Engineer: The target is a DUF3850 domain-containing protein from Enterobacterales: MITITREPVTHNLKIWPEYFAAVRDGLKRAELRWNDREYQAGDILDLCEWDPDEEAFTGDFISVTVTHVAELGQWMPGYVLLSVAPPAPLQTKE

The starting antibody Fv, numbered sequentially along each chain, is: VH: QVQLQESGPGLVKPSETLSLTCTVSGGSISSGNYYWGWIRQPPGKGLEWIGSILNSGSTNYNPSLKSRVTISVDTSKNQFSLKMNSMTAADTAVYYCARGGGRYTSSGVVIHRFDLAYWGQGTLVTVSS VL: QSALTQPPSVSGAPGQRVAISCTGSSANSGTISAVHWYQQLPRTAPKLLIYGKDKRASGVPDRFSGSQSGTSASLVITGLQPEDEADYFCQSFDLSINSLVFGTGTKVTVL

A model of the two together, with the target as the first chain:
């Protein structure tokens, strides 16, 4: 169960193509990030694919929900490990 | 095939709150986790993105408007809505609702795009005494 | 804060080639995503024309093409037709302000 202390917010984050593909394929379910955004469980990450060769966002993104935030203060101060799941399936799909 | 239609008052008095609704037909809001957005265009001027919402309720707003804008979804009515407080004459515009582009993968993950693939026809909102 | 500058107007005769530039400012360098293009006929809603810098939306003729290098994008119309007379807008996402941003718009006139 996700505990929400404020209204969920969306964070638009850069992600490299190989990690974008891993999220797309269900292989990558965690994000290690500098906590400049006050991440909380229930927040949404819009993982925006960045092409380093073109030095531009491709325009594709995947939206994932933060399910847990682990603070790493004792060995990575200021960083958090974000556990993520895909957005919940739509309830009225027929 | 998805169609969007804006509805709401065409005239709003200064300082009052605008409420607009976008009704989705030819498809269900619940059938895909797409971005649903609001855009406006003052007469004879360019386009301004107001904000967007996912079915989950997560929102993203234009920073210049964020303090007075709320976007919400009502899946039971197949609608999403815009509420904008403290209207002024500068807010007179045609208001459009839209759906973002995207595609399903075989695993059911939606790959979203930042484009706006489907638009409503627009509704003029005039702010006047 | 429009981050994307377009010429106010361009014109061409039927059958000619026209190009519309869409340029981000130096302040937006490195924060703009792939550019999308919209056609807006008079008194109608915008219609998606090009997405992801160079991909045509469904039903869009191949005389429309897009390109992008860094913060500079271009929409090219070859074989200009009278029905191409419209306003054209580019659009991107600016990650630095978490916003969809539209270009200033270009009126295309067919002579």
């Amino acid at each position: 169960m996700i505990t929400i202390t404020r209204e969920p917010v969306t964070h638009n984050l850069k992600i490299w193509p190989e990690y974008f593909a891993a999220v797309r394929d269900g292989l990558k379910r965690a994000e290690l990030r500098w906590n400049d955004r006050e991440y909380q469980a229930g927040d949404i990450l819009d993982l925006c694919e960045w092409d380093p060769d073109e030095e531009a966002f491709t325009g594709d993104f995947i939206s994932v929900t933060v399910t847990h935030v682990a603070e790493l203060g004792q060995w990575m101060p200021g960083y958090v490990l974000l556990s993520v799941a895909p957005p919940a399936p739509l309830q009225t799909k027929e | 095939q998805v169609q969007l239609q804006e509805s709401g008052p065409g005239l709003v008095k200064p300082s009052e709150t605008l409420s607009l609704t976008c009704t989705v037909s030819g498809g269900s809001i619940s059938s895909g986790n797409y971005y649903w957005g609001w855009i406006r265009q003052p007469p004879g001027k360019g386009l301004e993105w107001i904000g967007s919402i996912l079915n989950s309720g997560s929102t993203n707003y234009n920073p210049s408007l964020k303090s007075r804008v709320t976007i919400s979804v009502d899946t039971s009515k197949n609608q999403f809505s815009l509420k904008m407080n403290s209207m002024t004459a500068a807010d007179t515009a045609v208001y459009y609702c839209a759906r973002g582009g995207g595609r399903y993968t075989s695993s059911g993950v939606v790959i979203h795009r930042f484009d706006l693939a489907y638009w409503g026809q627009g509704t003029l909102v005039t702010v006047s005494s | 804060q429009s981050a994307l500058t377009q010429p106010p107007s361009v014109s061409g005769a039927p059958g000619q080639r026209v190009a519309i530039s869409c340029t981000g400012s130096s302040a937006n360098s490195g924060t703009i995503s792939a550019v999308h293009w919209y056609q807006q006929l008079p008194r109608t809603a915008p219609k998606l024309l090009i997405y992801g810098k160079d991909k045509r939306a469904s039903g869009v003729p191949d005389r429309f093409s897009g390109s992008q290098s860094g913060t500079s994008a271009s929409l090219v119309i070859t074989g200009l037709q009278p029905e191409d007379e419209a306003d054209y807008f580019c659009q991107s996402f600016d990650l630095s302000i978490n916003s969809l941003v539209f270009g200033t718009g270009t009126k295309v006139t067919v002579l």

Analyst: All structures and binding outcomes here are predictions, with no experimental measurements behind them.

Engineer: True or false: heavy F114K with light L95D weakens predicted binding.

Analyst: True, it becomes far weaker. Heavy F114 rests against target C48 and F61, and light L95 against target N12, C48 and F57. The candidate has no reliable placement on the target. Putting two charges on this largely nonpolar patch is probably costly, though their effects cannot be separated.

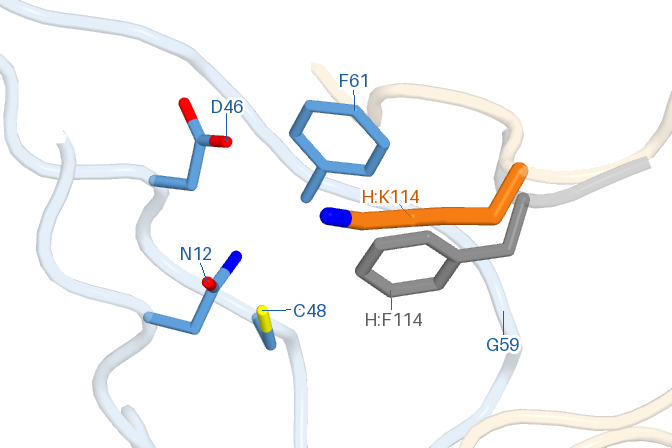
Heavy F114K is overlaid on the parent pose near target N12, D46, C48, G59 and F61, with the old side chain gray, the new one orange and target residues blue. Dashes in these pictures mark polar contacts in a single prediction; the text counts only contacts that most of the models share.

Engineer: State whether heavy S58E with light S33K is favourable or unfavourable.

Analyst: Strongly unfavourable in the prediction. Heavy S58 hydrogen-bonds to target T10 and contacts I44, while light S33 grazes target F57. Long, charged side chains may fit poorly where these small serines sit, but no dependable complex emerges to show how.

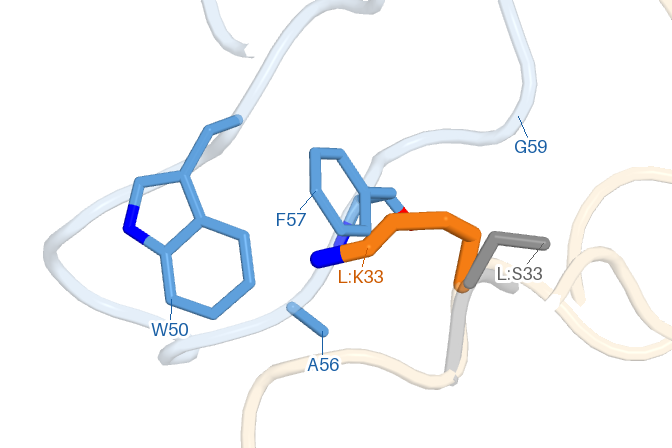
Light S33K is overlaid on the parent pose near target W50, A56, F57 and G59.

Engineer: With heavy S28Y and light N98S, does the binder become less sticky?

Analyst: No, it is predicted to be about equally sticky. Heavy Y28 reaches target E94, where serine has no steady contact, and light S98 turns a faint touch on target N12 into a hydrogen bond. Heavy Y35 loses its bond to target D46, perhaps offsetting those gains. Neither change is kept.

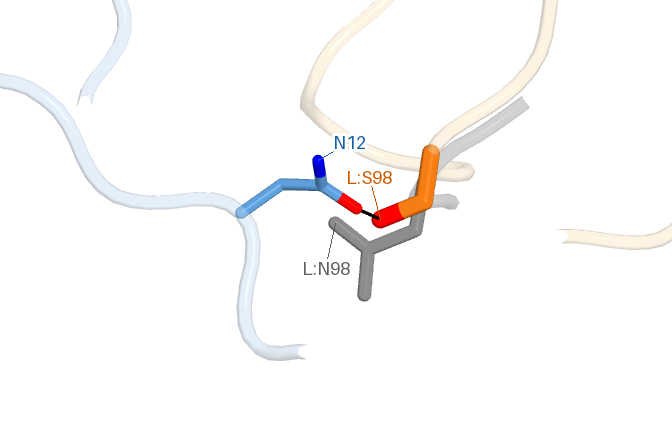
Light N98S is shown beside target N12.

Engineer: True or false: heavy R113Q with heavy F114I makes a weaker binder.

Analyst: True, modelled binding drops sharply. Heavy R113 only skims target G59, D60 and F61, whereas heavy F114 lies against target C48 and F61. Isoleucine stays hydrophobic but lacks the flat ring, so shape may matter. The candidate's own contacts are too uncertain to read.

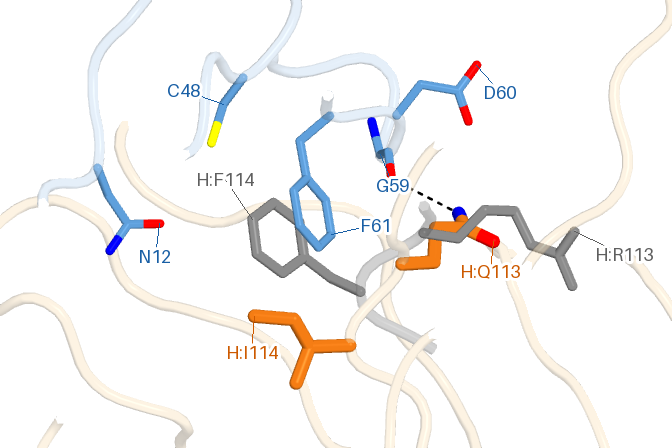
Heavy F114I and R113Q are shown with target N12, C48, G59, D60 and F61.

Engineer: Is heavy H112S with heavy R113Y favourable or unfavourable?

Analyst: Unfavourable, by a large predicted margin. Heavy H112 pairs its backbone with target F61 and also leans against that residue. Serine offers less surface, and replacing heavy R113 removes a positive charge near target D60. Either could explain why no convincing bound arrangement remains.

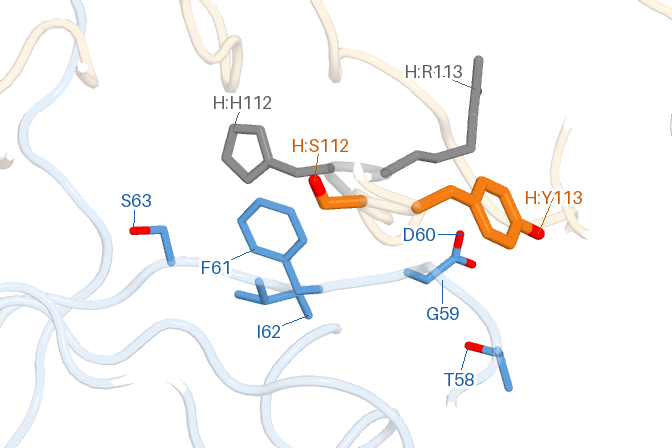
Heavy H112S and R113Y are overlaid on the parent pose along target T58 through S63.

Engineer: Do heavy Y35F and heavy L54I make it less sticky?

Analyst: Yes, it is expected to be much less sticky. Heavy Y35 hydrogen-bonds to target D46 and contacts F61, while heavy L54 meets target I44. The changes look conservative, removing a hydroxyl and moving a branch point, yet together they leave the binding geometry unresolved.

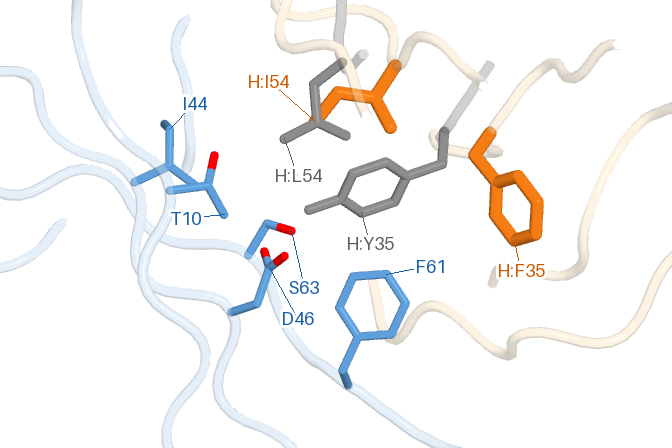
Heavy Y35F and L54I are shown with target T10, I44, D46, F61 and S63.

Engineer: True or false: heavy S107V with light I32E weakens binding.

Analyst: True, predicted binding is far weaker. Heavy S107 only brushes target R24, as light I32 does target F57, and the candidate cannot be placed reliably. A charge near that aromatic ring may be unwelcome, but such light contacts do not explain so large a loss.

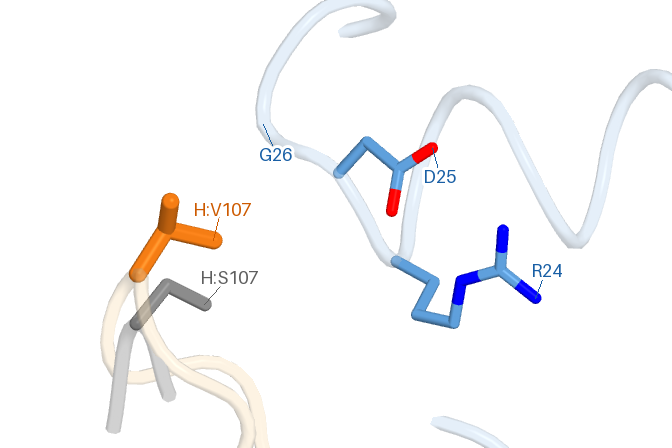
Heavy S107V is shown with target R24, D25 and G26.

Engineer: State whether heavy R113V with light T31R is favourable or unfavourable.

Analyst: Very unfavourable, as computed. The pair removes an arginine near acidic target D60 and adds one where light T31 grazes target F57. Charge placement may matter even at these marginal contacts, although there is no trustworthy new structure to confirm it.

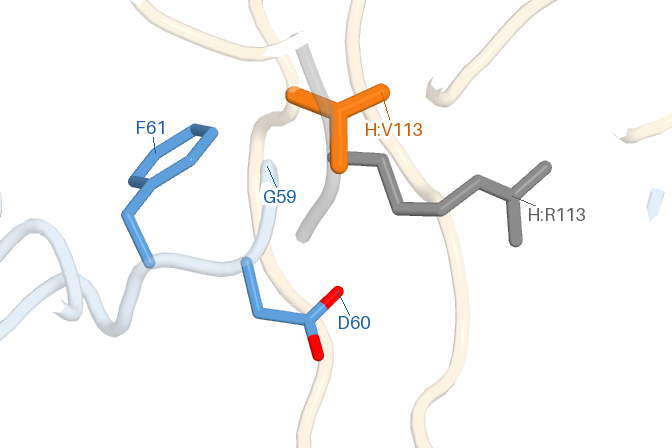
Heavy R113V is shown with target G59, D60 and F61.

Engineer: With heavy Y35Q and heavy H112M, is the binder less sticky?

Analyst: Yes, less sticky in the prediction. Heavy Q35 still contacts target F61 but loses the hydrogen bond to D46. Heavy M112 retains the backbone bond and packing with target F61 and also reaches S63, while heavy S58 loses its packing against target I44. Methionine's extra reach apparently does not cover the losses.

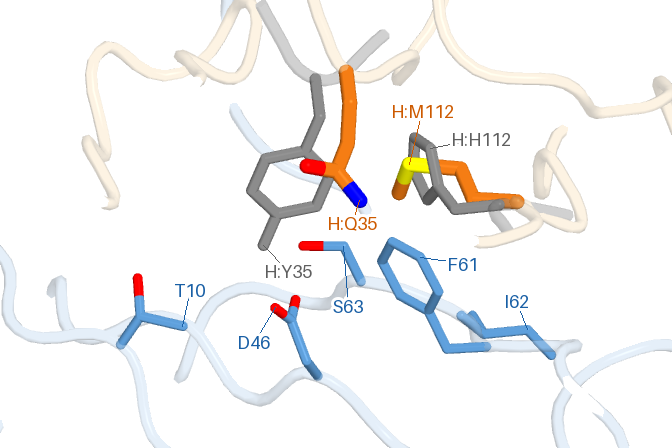
Heavy H112M and Y35Q are shown with target T10, D46, F61, I62 and S63.

Engineer: True or false: heavy R103H with light N98K makes a weaker binder.

Analyst: True, it is modelled as far weaker. Heavy R103 forms a salt bridge with target D60, which a shorter, mostly neutral histidine is unlikely to preserve. Light N98K adds charge at a faint contact with target N12. No credible complex results, and either change could be responsible.

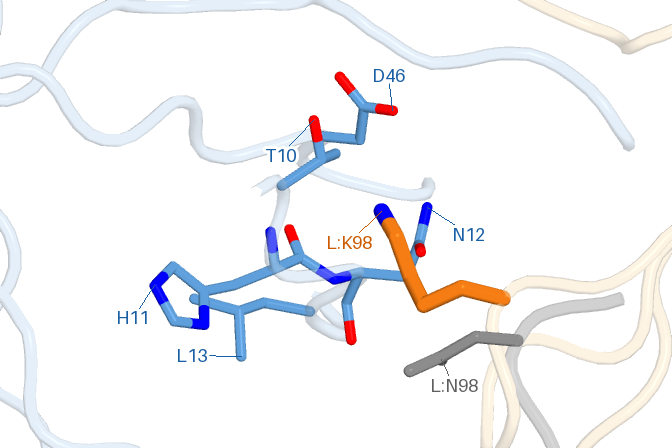
Light N98K is overlaid on the parent pose near target T10, H11, N12, L13 and D46.

Engineer: Is heavy G57S with light L95F favourable or unfavourable?

Analyst: Strongly favourable in the prediction, and this candidate becomes the parent sequence. Heavy S57 lightly touches target P8 and I44, where glycine has no steady contact. Light F95 meets target N12, C48 and F57, just as leucine does. Elsewhere, heavy V109 gains contact with target R24, while packing is lost between heavy S58 and target I44 and between light F93 and target N12. The ring may fill its patch better, or serine may steady its loop, but neither change is isolated.

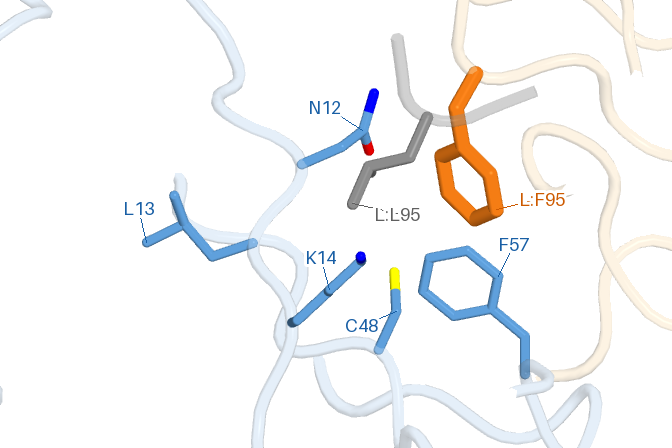
Light L95F is shown with target N12, L13, K14, C48 and F57.

Engineer: Do heavy R113L and heavy F114L make this parent sequence less sticky?

Analyst: Yes, predicted stickiness falls steeply. The leucines remove both the charge near target D60 and the ring against target C48 and F61, leaving no well-defined binding mode. Hydrophobicity alone seems insufficient for this stretch of CDR-H3.

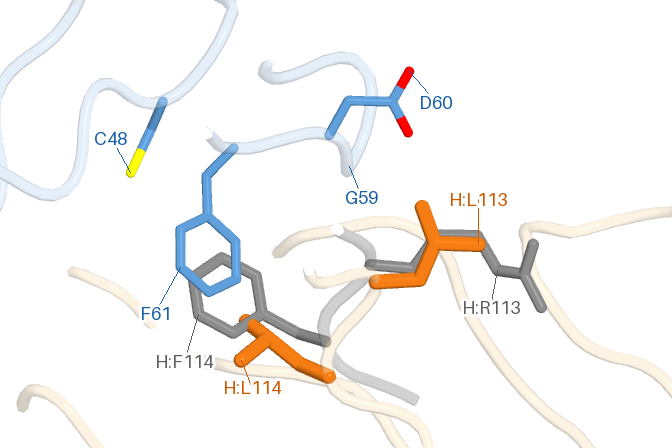
Heavy F114L and R113L are shown with target C48, G59, D60 and F61.

Engineer: True or false: heavy G32I with heavy H112N weakens binding.

Analyst: True, computed binding is weaker. Heavy I32 reaches target P87, where glycine has no stable partner, and heavy N112 keeps histidine's backbone bond and packing with target F61. These contacts do not explain the decline.

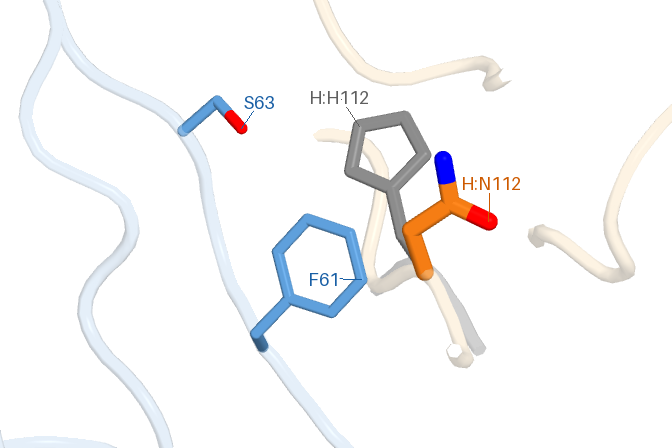
Heavy H112N is shown with target F61 and S63.

Engineer: State whether heavy R113L with light F93L is favourable or unfavourable.

Analyst: Highly unfavourable, as modelled. In the parent sequence, heavy R113 skims target G59 through F61 and light F93 grazes target N12. The candidate's placement is uncertain. Each replacement of heavy R113 accompanies a large loss, suggesting a role in charge balance or loop shape, though a second change is always present.

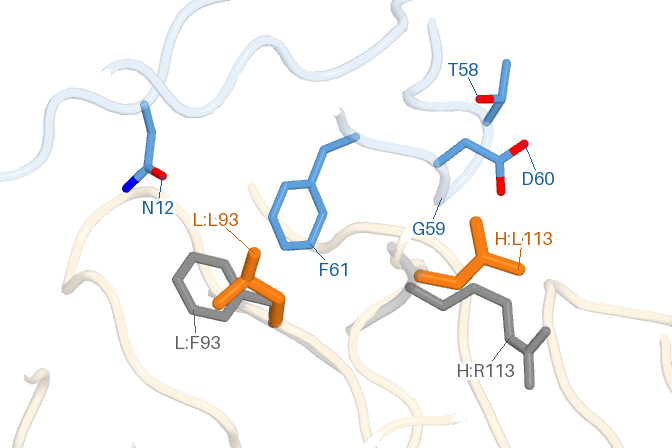
Heavy R113L and light F93L are overlaid on the parent pose near target N12, T58, G59, D60 and F61.

Engineer: With heavy Y35F and heavy S107N, does it become less sticky?

Analyst: Yes, far less sticky by prediction. Heavy F35 cannot hydrogen-bond to target D46 and hardly reaches F61. Heavy N107 keeps the bond that serine now makes to the target R24 backbone, but loses packing with D25. Heavy T75 and V109 also lose their packing with target L90 and R24, respectively. The missing hydroxyl may contribute, though an earlier candidate loses the same bond without a net cost.

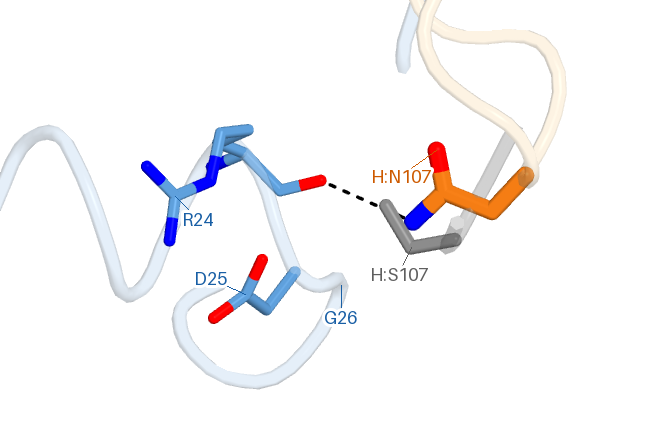
Heavy S107N is shown with target R24, D25 and G26.

Engineer: True or false: heavy N60S with heavy F114H makes a weaker binder.

Analyst: False, it is predicted to bind more strongly, and both changes enter the parent sequence. Heavy S60 brushes target T10, where asparagine has no steady contact. Heavy H114 stays against target F61 but gives up C48. The pose shifts: heavy S31 pairs backbones with target Q91, heavy Y35 settles against target D46, and heavy V109 reaches target P87. Heavy T75 loses target L90, and heavy S107 loses its bond to target R24 and packing with D25.

Unlike lysine, isoleucine or leucine, histidine preserves a flat ring at heavy 114, which may be why it is tolerated. The gain itself belongs to the pair.

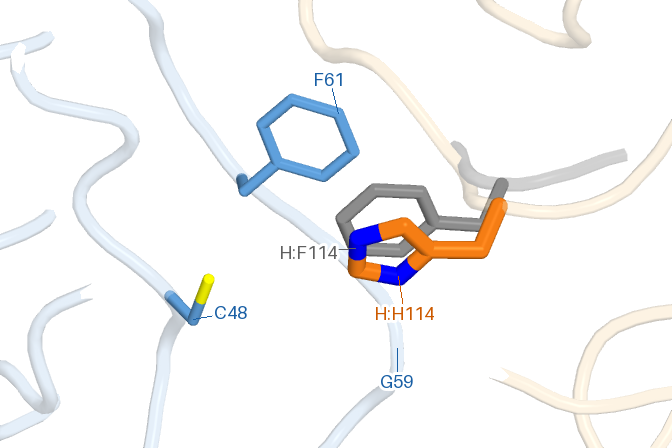
Heavy F114H is shown with target C48, G59 and F61.

Engineer: Is heavy I111L with light G30D favourable or unfavourable?

Analyst: Unfavourable for predicted binding. Heavy L111 retains isoleucine's contacts with target F20, R24 and I62 but loses D60. Light D30 forms a salt bridge with target K14 and lies against W50 and F57, where glycine only grazes F57. Heavy S31 loses its backbone pairing with target Q91. A poorer fit on the heavy side may outweigh the new salt bridge.

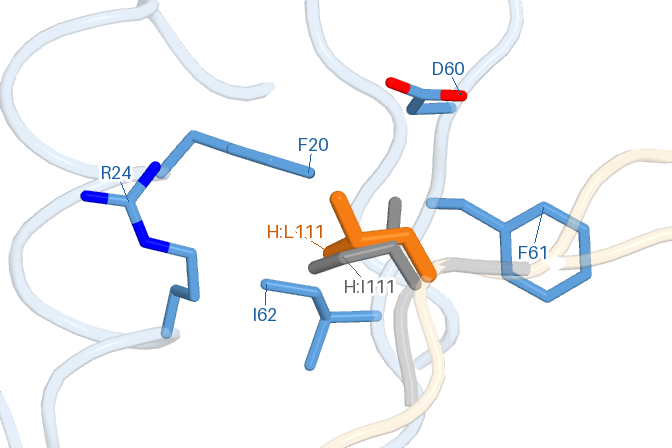
Heavy I111L is shown with target F20, R24, D60, F61 and I62.

Engineer: With heavy T105I and light F95L, is the binder less sticky?

Analyst: No, it is expected to be about as sticky, and the parent sequence stays. Heavy 105 still contacts target R24, and light 95 still meets target N12, C48 and F57. New hydrogen bonds join light G30 to target K14 and light N98 to target T10, while heavy S31 loses its backbone pairing with target Q91 and heavy H112 its packing with target I62. Leucine's return at no net cost cautions against crediting light L95F alone for the earlier gain.

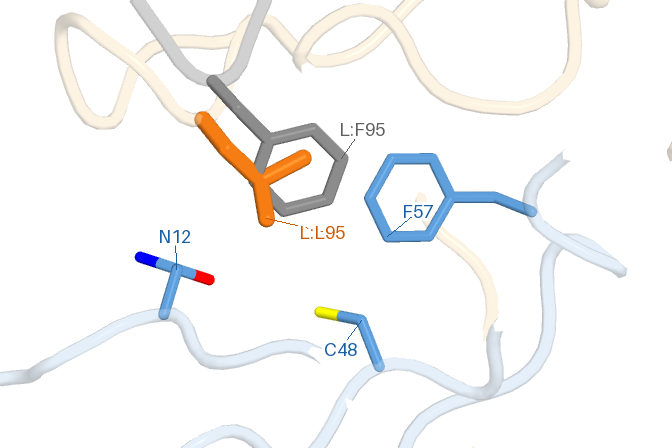
Light F95L is shown with target N12, C48 and F57.

Engineer: Which design is best overall?

Analyst: The one carrying heavy G57S, N60S and F114H with light L95F. It is predicted to bind far better than the start, with a confidently modelled interface: VH: QVQLQESGPGLVKPSETLSLTCTVSGGSISSGNYYWGWIRQPPGKGLEWIGSILNSSSTSYNPSLKSRVTISVDTSKNQFSLKMNSMTAADTAVYYCARGGGRYTSSGVVIHRHDLAYWGQGTLVTVSS VL: QSALTQPPSVSGAPGQRVAISCTGSSANSGTISAVHWYQQLPRTAPKLLIYGKDKRASGVPDRFSGSQSGTSASLVITGLQPEDEADYFCQSFDFSINSLVFGTGTKVTVL

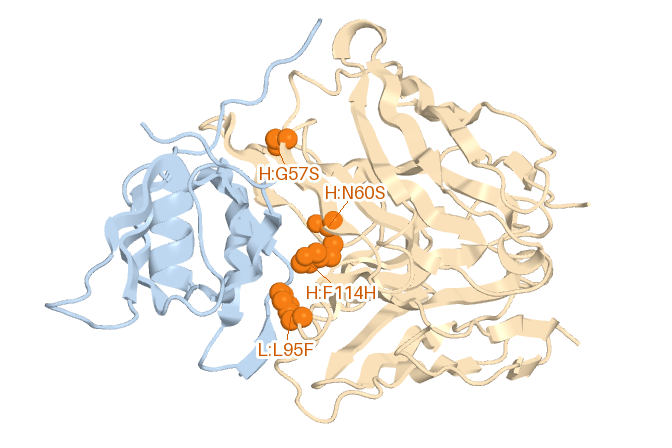
The whole final complex shows the target in pale blue and the binder in pale orange, with side chains that differ from the start as orange spheres.

Engineer: What does this target want from a binder?

Analyst: The predictions favour a CDR-H3 fitted along the target strand from D60 to I62. Heavy H112 supplies backbone pairing with target F61, heavy I111 a branched hydrophobe against target F20, R24 and I62, and heavy R103 a positive partner for target D60. They also favour arginine at heavy 113 and a flat ring at heavy 114.

Around that core, the preferred designs keep heavy Y35 with its hydroxyl at target D46, hydrophobic heavy L54 at target I44, and small, polar heavy S58 at target T10. Phenylalanine or leucine at light 95 covers target N12, C48 and F57. In the best design, heavy S31, Y104 and G108 through V110 also hold the target loop from P87 to Q91.

The predictions argue against charges at heavy 114 and light 95, aliphatic replacements at heavy 113 and 114, and assuming that a conservative change is harmless or an added contact helpful. Because the changes all come in pairs, each single-position preference remains an inference.